The target was a DNA-binding transcriptional regulator of the MarR family.

Target sequence: MDFARAKQVNDAVRTLAMRHRAAAAQLLAPLGLHPGQEVLLLELHASGPRTQAQLAAASGCEPPTITGSVRRLEAAGLVVRRPSPTDGRATIVELSDRARSLLPALEDAWCELAARTLAAVSTDPDGLTATLAEAAEGLRPPG

Starting nanobody, numbered sequentially along the chain: QVQLVESGGGLVQPGRSLRLSCAASGYISSYRLVAWYRQAPGKQRELVASILSDGITMYADSVKGRFTISRDNGKNTVYLQMNSLKPEDTAVYYCNVGVLRYWGQGTQVTVSS

The two are predicted to dock like this:
Amino acid sequence: MDFARAKQVNDAVRTLAMRHRAAAAQLLAPLGLHPGQEVLLLELHASGPRTQAQLAAASGCEPPTITGSVRRLEAAGLVVRRPSPTDGRATIVELSDRARSLLPALEDAWCELAARTLAAVSTDPDGLTATLAEAAEGLRPPG
Amino acid sequence: QVQLVESGGGLVQPGRSLRLSCAASGYISSYRLVAWYRQAPGKQRELVASILSDGITMYADSVKGRFTISRDNGKNTVYLQMNSLKPEDTAVYYCNVGVLRYWGQGTQVTVSS
């Protein structure tokens, strides 16, 4: 692949990621949330209490990034942390009651973000999710 | 389709109060999140306050302690009580429901000596 074609591919991915994050920021602001926080809250909703390591794995975040995000969510009253009852070295993260109250509005925002993302896609909008997932899986670190 | 009508704006002196109202064509109780935004001339529209159906609120730092959002489902209305108004609060204020989808026409608030 020559540089000109490589630049087209990488620019398209970067532009989509940047604009998707900006749209997410607008939709999440009335909930008091920043982009990235919704991923953690939705994961905890779907899976129940999780260690910080499990959240990092599910969200694709580096460990220092996940620790900071969990700390900010805890400071906002959206998660609670407690020691694991079976592994004293692990910290369990779970939703607070306030976060549970936000979830229906967060789901509305997430659905609206998806609708906005697909609104101008004329070529196979239903297949786009599978294509993006395949590309993301191909970029998974070894190991 | 929902129609939103904001009211209660006006011209006031610094330090005074105004109460904005937002009435919806449907039941306001059917919206999980109602928000107030404002837009000053030449600036982007910014979030002021929001309220969930269970009463949990959020405020922008610039208005925290001075503004109070509330909802009265019996009157089908959401309110923004604005106390200790400052010239920098001058803007058109908009009500929003439907996750940034449905907006009112706005009500002008001007804070000027």

Every structure and binding outcome here came from computation, not measurement.

## Step 1: L33H/D54N

With L33H/D54N, the binder was predicted to grip far more loosely than the starting design. In CDR1, L33 had rested against the target's P30 and L31, while D54 in CDR2 had hydrogen-bonded to target S101. The variant found no reliable placement, perhaps because polar histidine suited that greasy patch poorly.

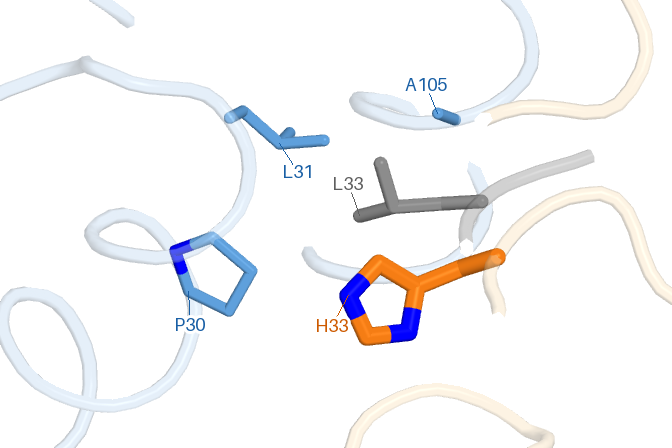
L33H beside target P30, L31 and A105, with the old side chain gray, the new one orange and target residues blue. The close-ups each come from a single predicted structure, whose polar contacts are dashed; a bond that most other predictions lack is treated as absent in the text.

## Step 2: R32F/S50A

R32F/S50A was computed to be strongly unfavorable. The swaps removed CDR1's salt bridge to target D108 and the CDR2 hydroxyl that bonded to the backbone of target P30. No convincing complex formed, and either loss could have been responsible.

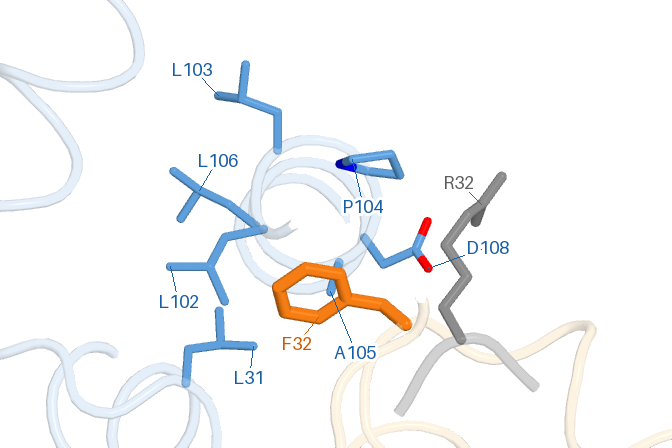
R32F overlaid on the earlier pose, near target P104, A105 and D108.

## Step 3: L33I/S50W

L33I/S50W was a probable impairment, and a large one. Both original residues had touched target P30, where a bulky tryptophan may not have fitted, though the model was too uncertain to show it.

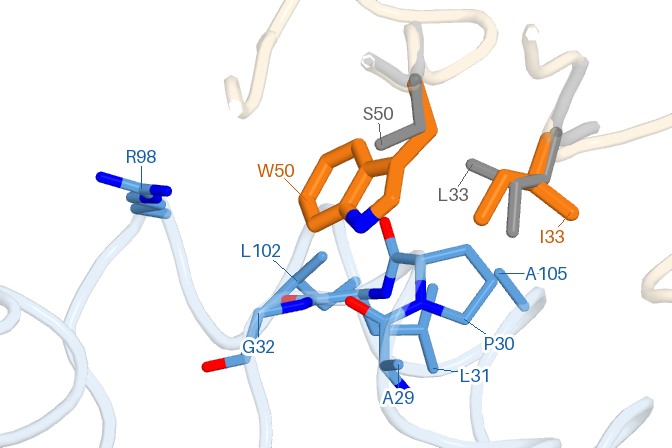
L33I/S50W overlaid on the earlier pose, near target P30, L31 and G32.

## Step 4: L33M/L52Q

L33M/L52Q fell far short of the starting design in the prediction. The two leucines had covered target P30, L31 and L102. Flexible methionine and polar glutamine plausibly made a poorer hydrophobic surface, but no dependable binding geometry emerged.

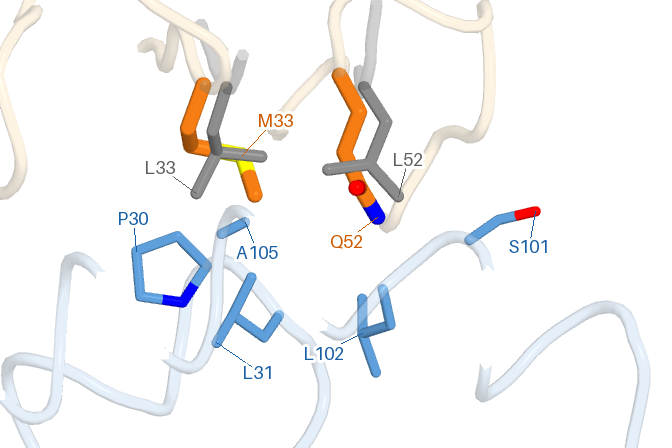
L33M/L52Q with target P30, L31 and L102.

## Step 5: L33F/S50L

The modelled consequence of L33F/S50L was a heavy loss, with no settled position on the target. Both swaps added bulk where the binder had met target P30, and leucine could not supply serine's hydrogen bond. The starting sequence remained the working design.

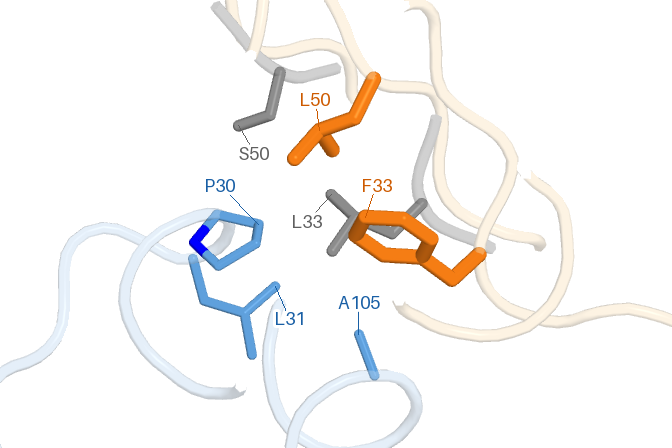
L33F/S50L with target P30, L31 and A105.

## Step 6: I56W/M58I

The I56W/M58I variant was predicted to bind better and became the working design. In CDR2, W56 lay against target R98 as isoleucine had, while position 58 shifted from target P30 and G32 to L31 and G32. The binder's D54 also gained a salt bridge to R98. A broad aromatic face against arginine may have helped, but neither swap was tested alone.

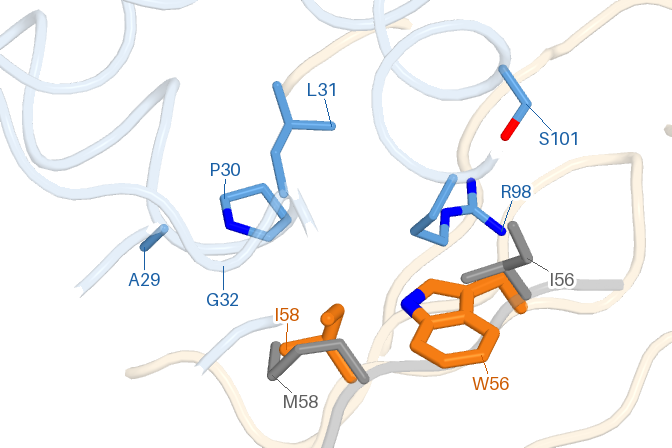
I56W/M58I with target P30, L31, G32 and R98.

## Step 7: R32S/V99A

Once R32S/V99A was made, the predicted grip tightened, and both swaps were kept. S32 stayed against target P104 and A105 but gave up the salt bridge to D108. In CDR3, A99 touched target D108 and E112, where valine had touched L27, D108 and A109. The binder's R101 now paired with D108, suggesting that the smaller side chains let it take over that acid.

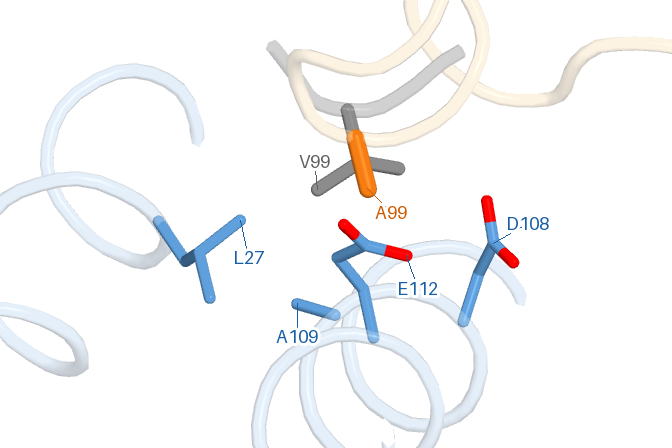
V99A with target L27, D108, A109 and E112.

## Step 8: S32N/L100V

S32N/L100V was unfavorable for predicted binding. N32 added a hydrogen bond to target D108, but the shorter V100 lost leucine's hold on target Q26, L27 and R116. The binder's R101 also left D108 and sat near the target's positively charged R116. Lost packing and charge repulsion probably outweighed the new bond.

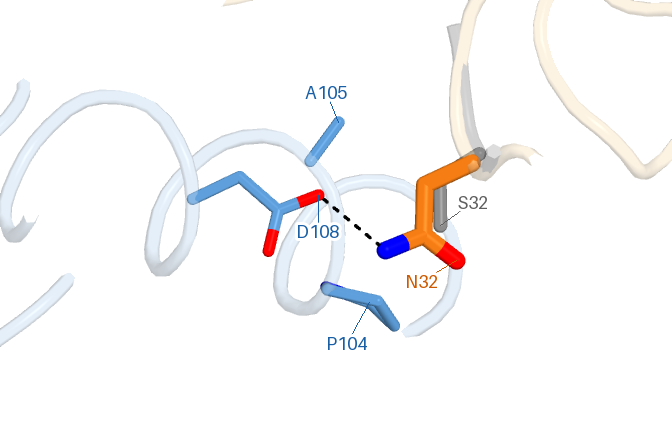
S32N with target P104, A105 and D108.

## Step 9: S29G/D54S

S29G/D54S was a probable wash and was not kept. Binder position 29, in CDR1, made no lasting contact either way. S54 gave up the salt bridge to target R98 and only grazed S101, suggesting that the bridge contributed little.

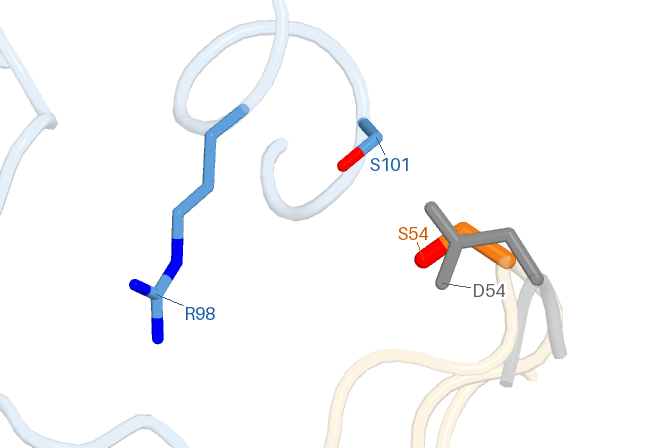
D54S with target R98 and S101.

## Step 10: S50V/A99R

S50V/A99R badly underperformed the working design in the prediction. Arginine might have complemented target D108 and E112, which A99 had touched, but the binder could not be placed reliably. Crowding there, or losing S50's hydrogen bond, could explain the drop.

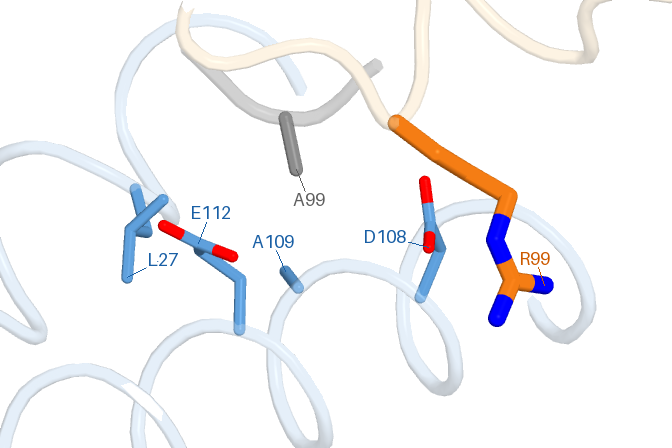
A99R overlaid on the earlier pose, near target L27, D108, A109 and E112.

## Step 11: L52V/L100I

L52V/L100I brought a large computed loss. V52 still reached target L102, but I100 let go of target Q26, L27 and R116, and the salt bridges from binder D54 to R98 and binder R101 to D108 disappeared. Isoleucine branches closer to the backbone than leucine, so shape may have mattered more than greasiness.

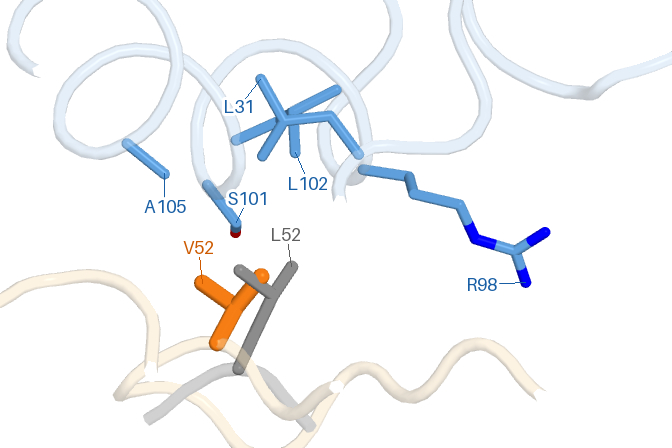
L52V with target L31, R98 and L102.

## Step 12: Y31F/D54S

The Y31F/D54S variant was expected to bind about the same, so the working design stood. Neither aromatic residue at binder position 31 engaged the target steadily. S54 again traded the bridge to target R98 for a brush with S101, at little apparent cost.

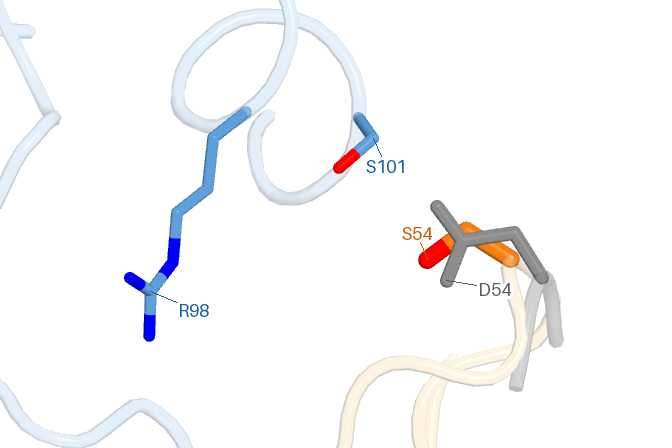
D54S beside target R98 and S101.

## Step 13: S32V/G98Y

After S32V/G98Y, the modelled grip was far looser, with no trustworthy arrangement. S32 had sat against target P104 and A105, while G98 in CDR3 had just skimmed target D108. Tyrosine may have needed too much room, or the loop may have depended on glycine's flexibility.

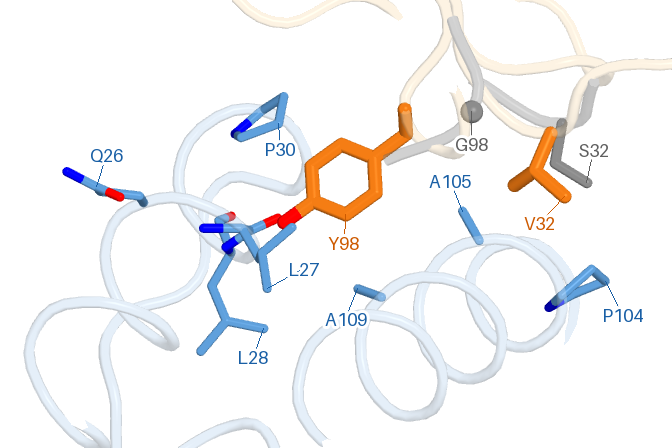
S32V/G98Y overlaid on the earlier pose, near target L27, P30, P104 and A105.

## Step 14: S50V/R101K

S50V/R101K was predicted to be highly unfavorable and gave no well-defined complex. Lysine kept the charge but lacked the forked tip with which R101 had bridged target D108 and E112. Valine again removed the hydrogen bond to target P30, so lysine's own effect remained unclear.

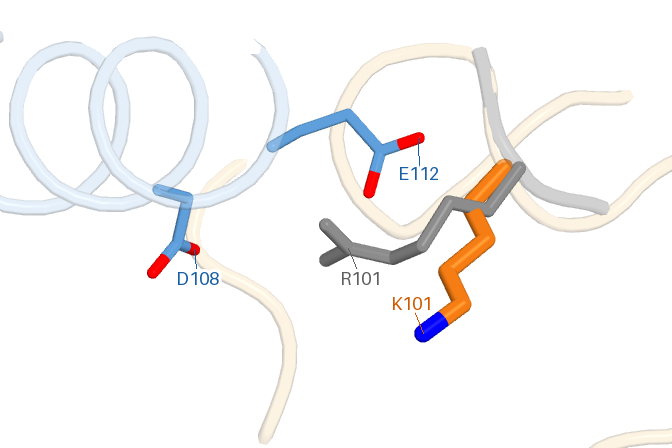
R101K with target D108 and E112.

## Step 15: L52G/A99F

L52G/A99F was a probable improvement and became the working design. F99 kept alanine's contacts with target D108 and E112, spread across L27, L31, A105 and A109, and made a backbone hydrogen bond to R116. G52 lost touch with target L102, while the binder's W56 moved from target R98 to L31 and bonded to the backbone of S101.

Binder S32 also gained a hydrogen bond to target D108, although the salt bridges to R98 and D108 were lost. Phenylalanine plausibly filled a hydrophobic hollow while glycine made room for tryptophan, but their contributions were not separated.

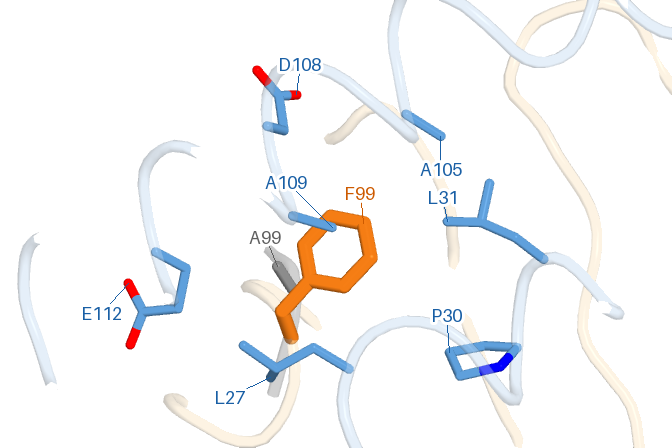
A99F with target L27, L31, A105, D108, A109 and E112.

## Step 16: W56I/F99A

W56I/F99A trailed the working design by a wide computed margin. I56 touched target R98 instead of L31, S101, L102 and A105, and A99 retained only target D108 and A109. Binder D54 and R101 regained polar contacts, but these apparently could not replace the two rings' packing.

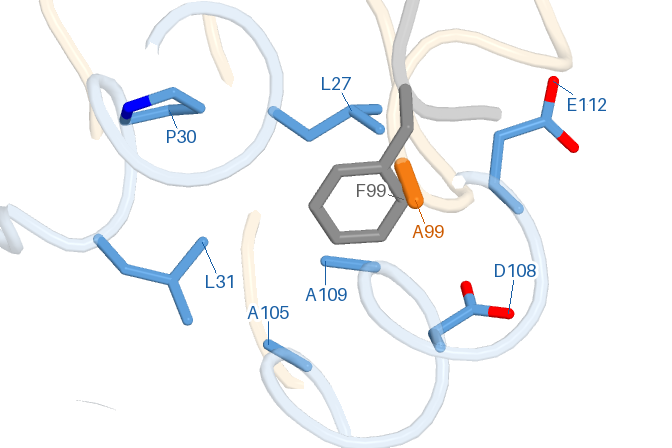
F99A with target L27, L31, D108 and A109.

## Step 17: L33S/L100N

The predicted result of L33S/L100N was a steep loss, with no credible placement. L33 had covered target P30 and L31, and L100 had met target L27 and R116. Small polar replacements probably stripped away useful hydrophobic contact.

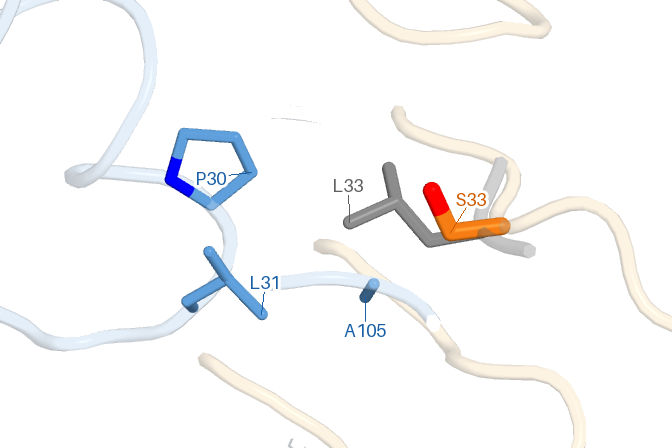
L33S overlaid on the earlier pose, near target P30, L31 and A105.

## Step 18: W56M/L100S

The W56M/L100S variant was expected to bind far worse, and its position was unresolved. Methionine could not reproduce tryptophan's flat face or its hydrogen bond to target S101, and serine was probably too short to reach target L27 and R116.

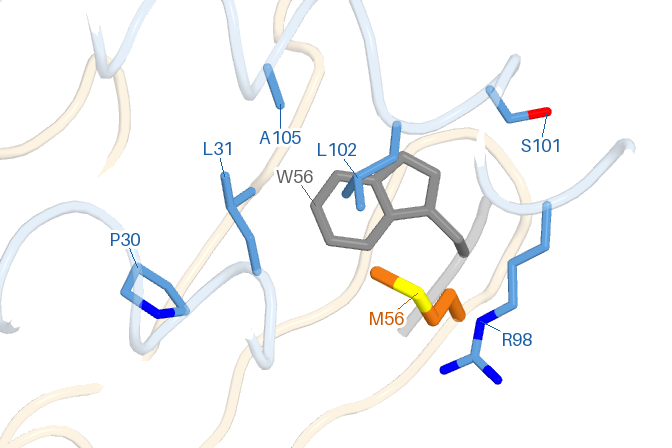
W56M with target L31, S101, L102 and A105.

## The final design

The best design came from step 15 and carried R32S/L52G/I56W/M58I/V99F. It was predicted to bind far better than the start, with moderate confidence in the modelled interface.

Final sequence: QVQLVESGGGLVQPGRSLRLSCAASGYISSYSLVAWYRQAPGKQRELVASIGSDGWTIYADSVKGRFTISRDNGKNTVYLQMNSLKPEDTAVYYCNVGFLRYWGQGTQVTVSS

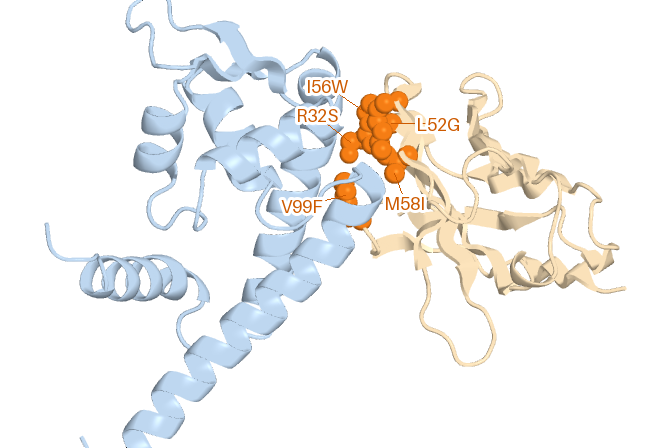
The final complex, with the target pale blue, the binder pale orange and side chains that differ from the start as orange spheres.

## What this target wants

The predictions favored broad hydrophobic coverage of the target's helical surface around L27, P30, L31, L102, A105 and A109. The best combination placed aromatic rings at binder positions 56 and 99, glycine at 52 and isoleucine at 58. Leucines completed the surface: binder L33 on target P30 and L31, framework L47 on A29 and P30, and binder L100 on L27 and R116.

The favored polar contacts were binder S50 to the backbone of target P30, binder S32 to target D108, and binder R101 to target E112. The salt bridge from binder D54 appeared dispensable.

The predictions argued against removing both rings, replacing the binder's L33 or L100 even with similar hydrophobic residues, or giving up the small hydroxyl side chain at 50. Every variant that did so fared worse, though swaps always came in pairs, so each position's share remained an inference.